Interviewer: The target is aspartate 1-decarboxylase, a bacterial enzyme.
Target sequence: MLRTLLKAKLRGGRLTGTELHYEGSIAIDRRLMEAADILAGEQVHVLNLSNGSRLITYAIPAPAASGALALRGAAARLGQTGDEVILLTYAQVDDLEARSFRSRVVHLGKHNRLAGKTPKRKA
Starting nanobody, the binder: QVQLQESGGGLVQAGGSLRLSCAASGSLSKYNYMGWYRQAPGKQREFVAVSSGNFLLYAGSVKGRFTISRDNAKNTVYLQMNSLEPEDTAVYYCNVYRKARDYWGQGTQVTVSA

Predicted structure:
């Protein structure tokens, strides 16, 4: 039996832009994708804390260390710049392996920079 | 393949302005990322600004002082740098991100004296 488990969570992010007239996706700073083990084309759930919506889209890499989190195409209708968001990815995991499966939580600080898991003196 | 040619760097006093230009050869769509990074001595290369379609994004340290603009007909990106501070001293690199590849210019030195 396969279980669908949380694979990765990006917390503390804010949308940096929208682009309605381009292919639908979420553009994500590729350093954040690497930290969360998110591949180009991978399914991403976007929870918008500012407006309460939840949408399902796919990841497209954006320039490294830019802090980019941008909704594109039809997804652009479900958010705006400055909205607080959580990004989630899921994995299907075999029942036996699910018992030891661990999700990865990535914390974002100011300008969507990686905040790490230990407290930092400055953002 | 994309080749990048930067210009506009130099020495300027604090509070001054410079405008960087970067012309790209090759075929680019207006949705390809064109932008700027910089690297100060002893520091890691850091993001400055990027343009893609109507999307513009700035590093927090330069927002409000720097303006990125783009002439898609000329495949050229510009960085207008106002209110320059000594901390802006760095080699500035033009960057194109296209089809999962980064292309980089040779870099242009910007030096801001106190």
């Amino acid at each position: 039996m396969l279980r669908t488990l949380l694979k990765a969570k990006l917390r503390g992010g804010r949308l940096t832009g929208t682009e309605l007239h381009y292919e639908g996706s979420i553009a994500i700073d590729r350093r954040l994708m690497e930290a969360a083990d998110i591949l180009a084309g991978e399914q991403v759930h976007v929870l918008n804390l500012s407006n309460g919506s939840r949408l399902i889209t796919y990841a497209i890499p954006a320039p490294a260390a830019s802090g980019a989190l941008a909704l594109r195409g039809a997804a652009a209708r479900l958010g705006q710049t400055g909205d607080e968001v959580i990004l989630l990815t899921y994995a299907q995991v075999d029942d036996l392996e699910a018992r030891s499966f661990r999700s990865r939580v990535v914390h974002l600080g100011k300008h969507n920079r990686l905040a790490g898991k230990t407290p930092k003196r400055k953002a | 393949q994309v080749q990048l040619q930067e210009s506009g760097g130099g020495l300027v006093q604090a509070g001054g302005s410079l405008r960087l230009s970067c012309a790209a050869s090759g075929s680019l769509s207006k949705y390809n990322y064109m932008g700027w990074y910089r690297q100060a001595p002893g520091k890691q290369r850091e993001f400055v600004a990027v343009s893609s379609g109507n999307f513009l994004l700035y590093a927090g340290s330069v927002k409000g002082r720097f303006t990125i603009s783009r002439d898609n007909a000329k495949n050229t990106v510009y960085l207008q740098m106002n209110s320059l501070e000594p901390e802006d001293t760095a080699v500035y690199y033009c960057n194109v991100y296209r089809k999962a590849r980064d292309y980089w210019g040779q870099g242009t030195q910007v030096t801001v004296s106190a």
Structures and outcomes here are all computed: each result is a predicted shift in binding, and none has been measured.

Interviewer: The first trial applies S52T/L57G to this parent sequence. What consequence does the pair have for the binding of the binder to the target?

Designer: Counting residues sequentially along each chain, binder Ser52 has no steady contact with the target, while binder Leu57 packs against target Thr16, Ser66 and Ala68. Binding is predicted to become much weaker, so the parent sequence stays. The model offers no trustworthy placement for the variant, so its new contacts can't be read. Glycine has no side chain to replace leucine's greasy one, which may matter, but the two mutations aren't separated.

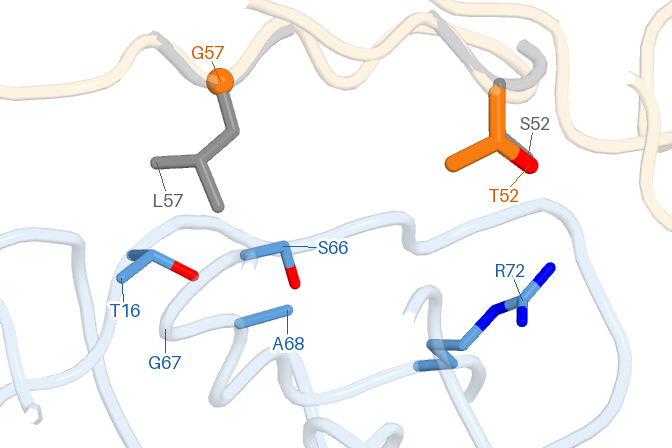
S52T/L57G laid onto the earlier design's pose, near target Thr16, Ser66, Gly67, Ala68 and Arg72; old side chains are gray, new ones orange and target residues blue. Throughout, dashed lines are the polar contacts of just the one model drawn; the discussion ignores those that don't recur across predictions.

Interviewer: Next is Y33M, on the same parent sequence. Does it reduce the binder's affinity for the target?

Designer: Binder Tyr33 lies against target Ala62 and Pro63. Yes, predicted affinity falls sharply, and the mutation is dropped. Again the variant's pose is too uncertain to give contacts. The likely reason is the loss of an aromatic ring beside alanine and proline, since methionine is greasy but has no ring.

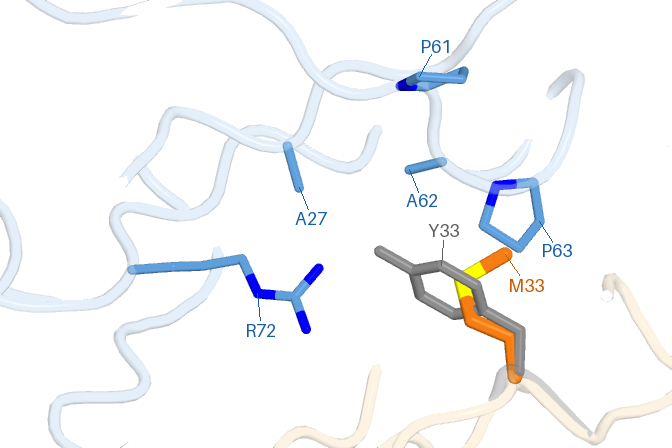
Y33M laid onto the earlier design's pose, near target Ala27, Pro61, Ala62, Pro63 and Arg72.

Interviewer: What happens to binding in the N54K variant?

Designer: Binder Asn54 makes a hydrogen bond from its backbone to target Glu19. Binding is predicted to go down, so the parent sequence is kept. Yet Lys54 retains that backbone bond, and binder Val50 even gains packing on target Pro63. Lysine's positive charge might be expected to suit a glutamate, so the contacts don't explain this loss.

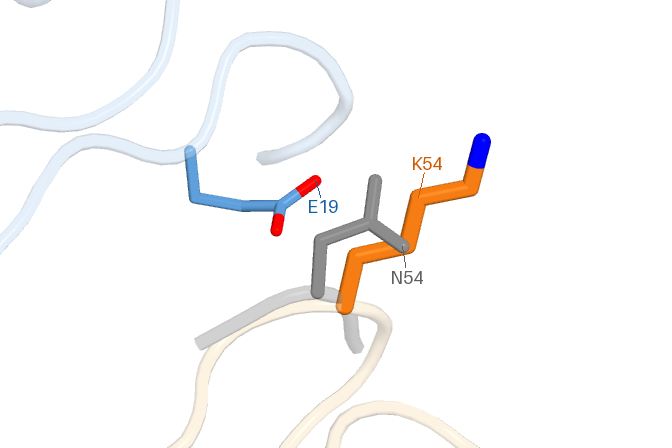
N54K beside target Glu19.

Interviewer: Back to position 33, with Y33W. What's the verdict?

Designer: The residue being replaced is again Tyr33, resting on target Ala62 and Pro63. The verdict is favourable: binding is predicted to improve. Trp33 keeps both contacts and adds target Ala27. Tryptophan's larger aromatic surface probably covers more of this small, greasy patch. Y33W is carried forward, so the parent sequence now has Trp33.

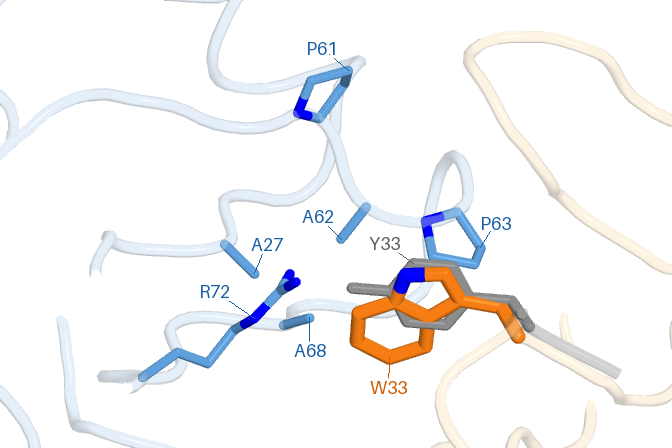
Y33W near target Ala27, Pro61, Ala62, Pro63, Ala68 and Arg72.

Interviewer: On that new parent sequence, does the D102N variant weaken or strengthen the association of the binder with the target?

Designer: Binder Asp102 forms a salt bridge with target Arg30. The prediction is that D102N weakens the association, and it isn't kept. Asn102 has no steady contact with the target. Asparagine is close to aspartate in size but uncharged, so the missing charge pairing is the likely cause.

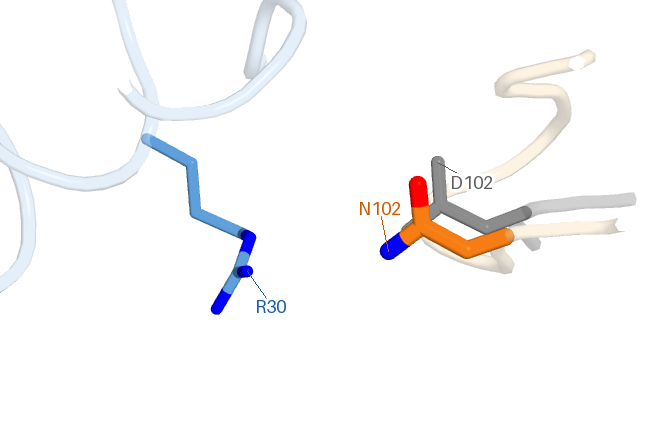
D102N beside target Arg30.

Interviewer: For my report I need a short answer, if you would be so kind: what is the expected effect of D102W on binding?

Designer: It removes the same salt bridge to target Arg30, and it is expected to diminish binding. The parent sequence stands. Trp102 does find new packing, on target Pro61, Ala62 and Pro63. Trp33 gains a side-chain hydrogen bond to the backbone of Pro61, and Val50 packs on Pro63, while binder Tyr97 loses Arg30. The added greasy contact apparently doesn't repay the lost charge pairing.

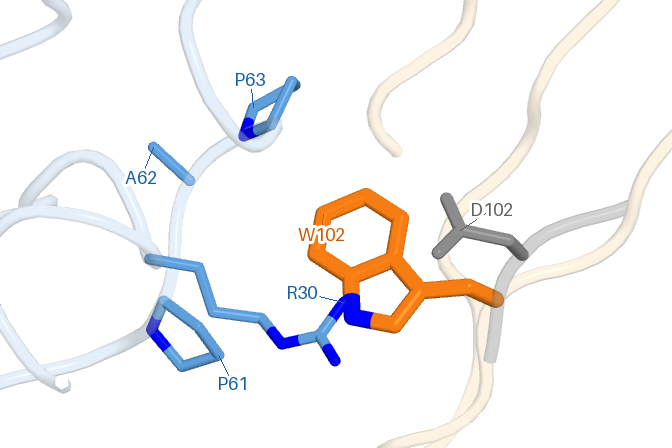
D102W near target Arg30, Pro61, Ala62 and Pro63.

Interviewer: Now a double mutation, L57I/Y97L. What consequence does it have for binding?

Designer: Leu57 packs on target Thr16, Ser66 and Ala68; Tyr97 packs on target Arg30, Pro61, Ala62 and Pro63. Binding is predicted to become stronger, and both mutations enter the parent sequence. Curiously, the direct contacts shrink: Ile57 keeps only Ala68, Leu97 only Ala62 and Pro63, and Trp33 loses Ala27. In exchange, Val50 packs on Pro63, and Ser52 hydrogen-bonds to target Arg72 through both backbone and side chain. Those new bonds may account for the gain, but the trial can't say which mutation deserves credit.

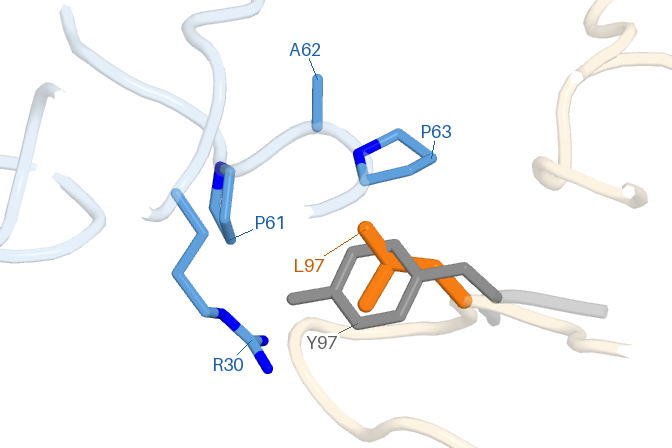
Y97L, from the double mutation, near target Arg30, Pro61, Ala62 and Pro63.

Interviewer: With Trp33, Ile57 and Leu97 in place, does F55N/D102A reduce the binder's affinity for the target?

Designer: Binder Phe55 now packs on target Gly17, Thr18, Glu19, Ala70 and Arg72, and Asp102 still holds its salt bridge to Arg30. No, predicted affinity seems steady, so nothing is carried forward. Asn55 packs on Gly17 alone but adds a side-chain hydrogen bond to the backbone of Thr18. Ala102 has no steady contact. Trp33 gains packing on Arg72, whereas Ser52 loses its backbone bond there and Asn54 loses Glu19. Asparagine's new polar contact may offset some losses, but the pair hides each mutation's share.

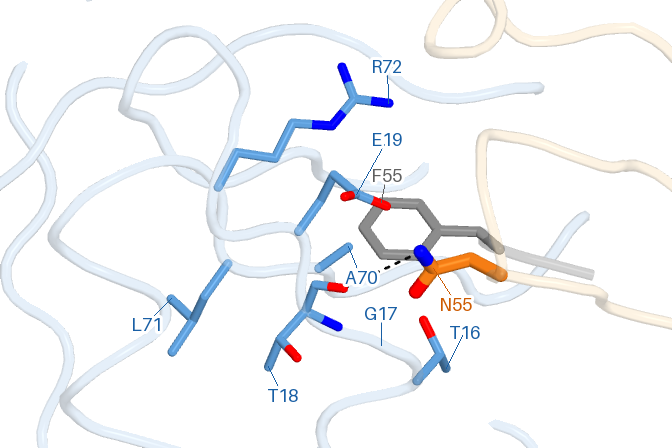
F55N, from the double mutation, near target Thr16, Gly17, Thr18, Glu19, Ala70, Leu71 and Arg72.

Interviewer: What happens to binding in the Y31I variant?

Designer: Binder Tyr31 is busy. It packs on target Glu19, Tyr22 and Arg72, its side chain hydrogen-bonds to the backbone of His21, and its own backbone bonds to Arg72. Even so, binding is predicted to stay put, and the parent sequence is unchanged. Ile31 still packs on Tyr22 and Arg72, and the neighbouring binder Lys30 now both packs on and hydrogen-bonds to Tyr22. That new help may compensate for the lost bonds.

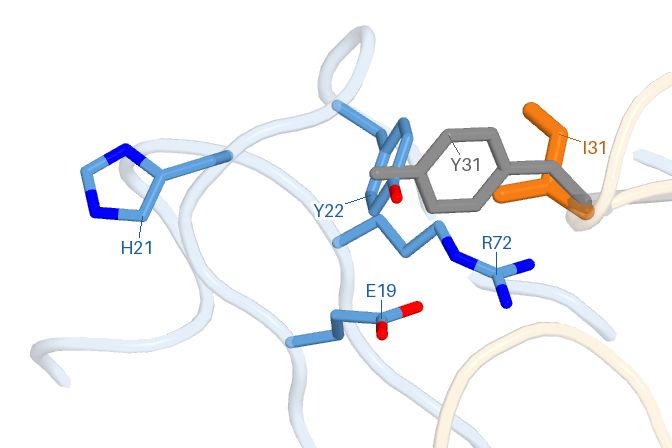
Y31I near target Glu19, His21, Tyr22 and Arg72.

Interviewer: And F55E, what's the verdict?

Designer: It replaces the same Phe55, with its packing on Gly17, Thr18, Glu19, Ala70 and Arg72. Neutral: binding is predicted to be unchanged, and the parent sequence stays. Glu55 instead packs on and hydrogen-bonds to target Thr16. Trp33 gains Arg72 and binder Tyr37 packs on target Ala64, while Tyr31, Ser52 and Asn54 each lose a hydrogen bond, to His21, Arg72 and Glu19 respectively. Perhaps the polar contact with Thr16 makes up for the lost aromatic packing.

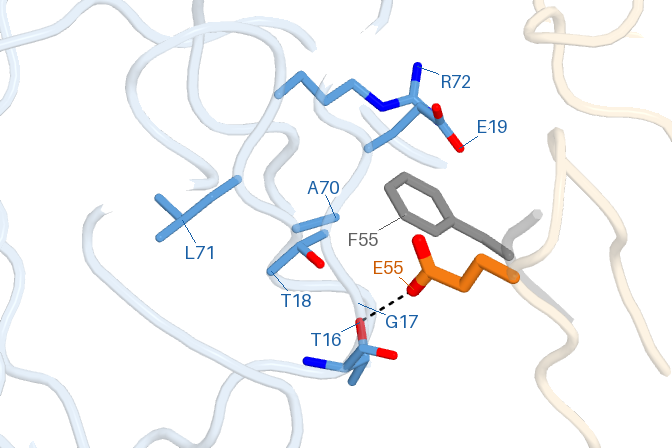
F55E near target Thr16, Gly17, Thr18, Glu19, Ala70, Leu71 and Arg72.

Interviewer: Does the W33M variant weaken or strengthen the association of the binder with the target?

Designer: Trp33 currently packs on target Ala62 and Pro63. The variant is predicted to weaken the association, so tryptophan remains. Met33 touches the same two residues. Around it, Ser52 and Gly53 gain hydrogen bonds to Glu19 and Ile57 gains Thr16, but Ser52 loses its backbone bond to Arg72, and Phe55 loses Thr18 and Arg72. Methionine's smaller, non-aromatic side chain is the probable shortcoming.

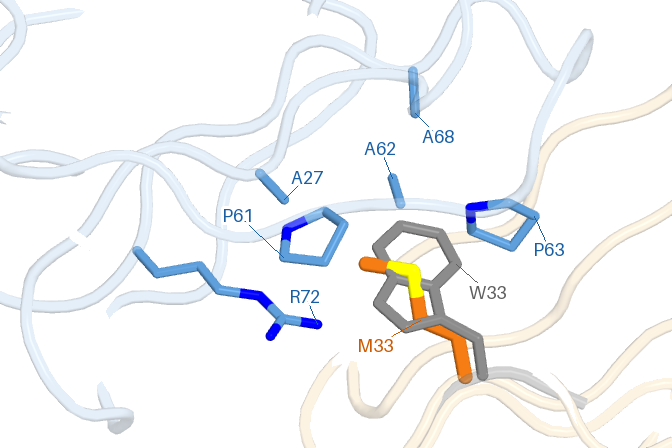
W33M near target Ala27, Pro61, Ala62, Pro63, Ala68 and Arg72.

Interviewer: Another short answer for the report, please: what is the expected effect of N54S/L97I on binding?

Designer: Asn54 packs on target Glu19, bonds to it through its backbone, and reaches the backbone of Thr18 with its side chain. Leu97 packs on Ala62 and Pro63. The pair is expected to diminish binding and is set aside. Ser54 bonds to Glu19 through backbone and side chain but loses Thr18; Ile97 keeps Leu97's contacts. Tyr37 gains Ala64, and Ser52 loses its backbone bond to Arg72. Serine's shorter reach may be to blame, though the trial doesn't isolate it.

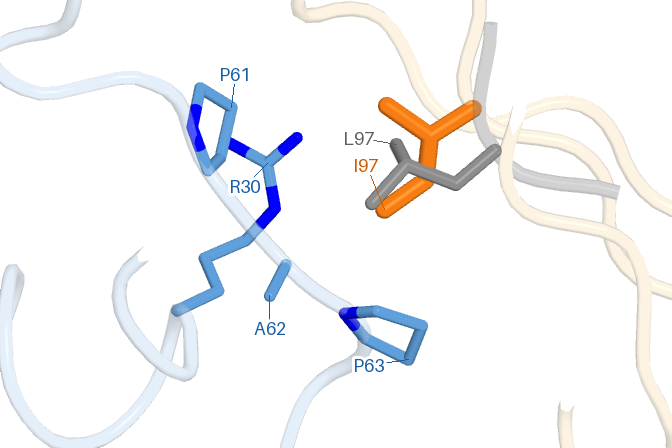
L97I, from the double mutation, near target Arg30, Pro61, Ala62 and Pro63.

Interviewer: What consequence does R101Y have for binding?

Designer: Binder Arg101 only grazes target Arg30. The predicted consequence is none, and the parent sequence holds. Tyr101 makes the same marginal contact, and Tyr37 picks up packing on Ala64. A side chain this peripheral probably has little influence.

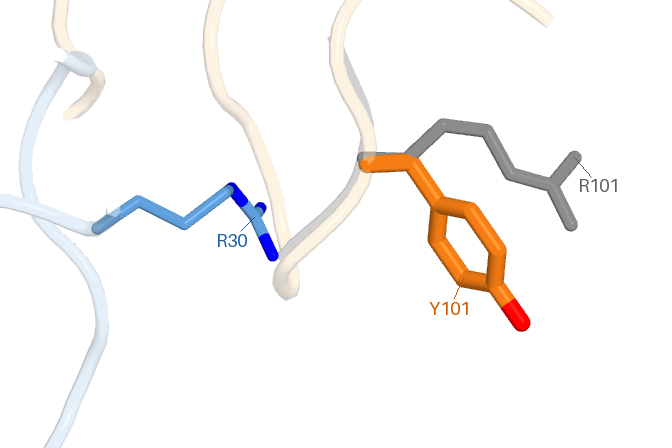
R101Y beside target Arg30.

Interviewer: Does W33S reduce the binder's affinity for the target?

Designer: Trp33's packing on Ala62 and Pro63 is at stake once more. Yes, predicted affinity drops by a large margin, and the mutation is rejected. Ser33 reaches only Pro63, Ser52 loses its backbone bond to Arg72, and Phe55 loses its packing there. Serine is small and polar, so it likely leaves the greasy patch poorly covered.

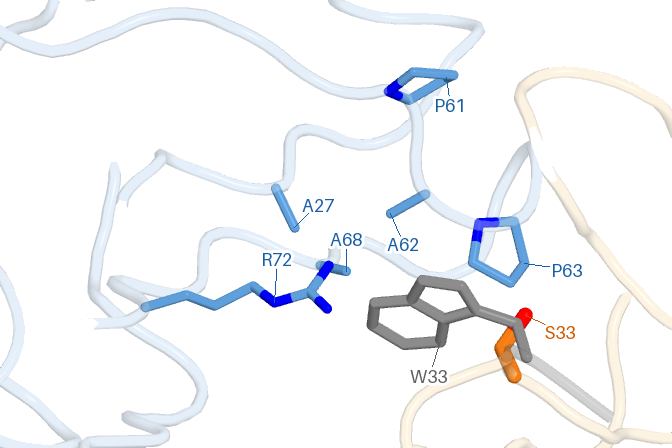
W33S near target Ala27, Pro61, Ala62, Pro63, Ala68 and Arg72.

Interviewer: What happens to binding in the Y31R variant?

Designer: Tyr31 has the contacts described for Y31I, with Glu19, His21, Tyr22 and Arg72. Binding is predicted to go down, so tyrosine stays. Arg31 keeps only Tyr22, through packing and a backbone hydrogen bond, and Ser52 and Asn54 lose their backbone bonds to Arg72 and Glu19. One possible reason is that arginine brings positive charge towards target Arg72, a cost uncharged isoleucine avoids.

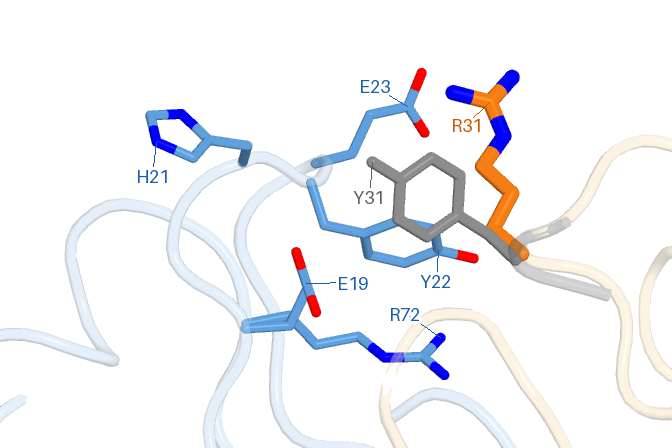
Y31R near target Glu19, His21, Tyr22, Glu23 and Arg72.

Interviewer: What's the verdict on A100G?

Designer: Binder Ala100 makes a backbone hydrogen bond to target Arg30 and packs on Pro61. Neutral again: binding is predicted to be unchanged, and alanine is retained. Gly100 keeps the backbone bond and loses the packing, which suggests that alanine's small side chain adds little.

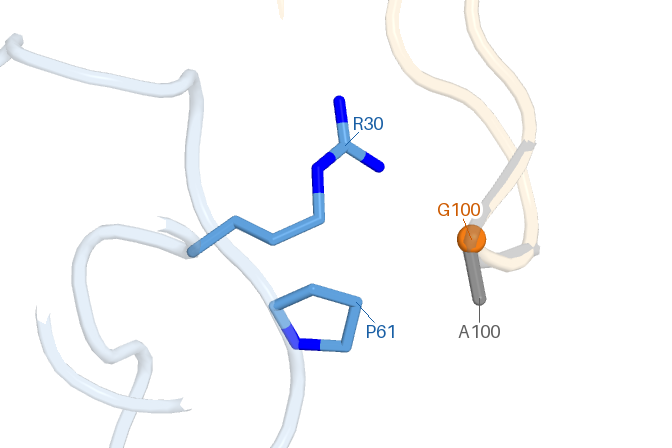
A100G near target Arg30 and Pro61.

Interviewer: So which design is the overall best?

Designer: The parent sequence carrying Y33W/L57I/Y97L, predicted to bind far better than the starting nanobody.
Final nanobody: QVQLQESGGGLVQAGGSLRLSCAASGSLSKYNWMGWYRQAPGKQREFVAVSSGNFLIYAGSVKGRFTISRDNAKNTVYLQMNSLEPEDTAVYYCNVLRKARDYWGQGTQVTVSA

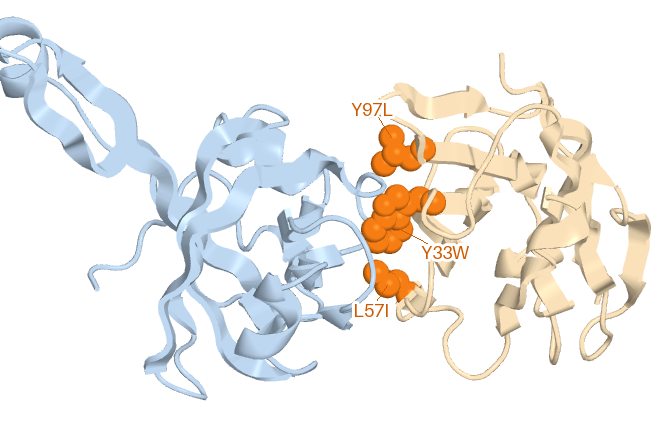
The whole final complex, with the target pale blue, the binder pale orange, and the side chains that differ from the start shown as orange spheres.

Interviewer: What does this target want from a binder?

Designer: The predictions favor, above all, a broad aromatic side chain at binder position 33, against target Ala62 and Pro63. Tryptophan does better than tyrosine, and methionine and serine both fare worse. At 102 they favor a negative charge facing target Arg30. Asparagine and tryptophan each weaken predicted binding there, although alanine paired with F55N shows no net loss.

Interviewer: And the other positions?

Designer: At 57 and 97, isoleucine and leucine are the favored greasy side chains, but they arrive together, so their separate merits are unknown. Glycine at 57 looks risky, though it was tried only alongside S52T. Asparagine is the safest choice at 54: lysine is predicted to weaken binding, and so is serine when paired with L97I. Position 31 tolerates isoleucine but not arginine. Position 55 appears flexible, since glutamate matches phenylalanine, and 100 and 101 accept the single changes tried. What to avoid, then, is shrinking or flattening the greasy contact at 33, giving up the charge at 102 without compensation, and placing a positive charge at 31 or 54.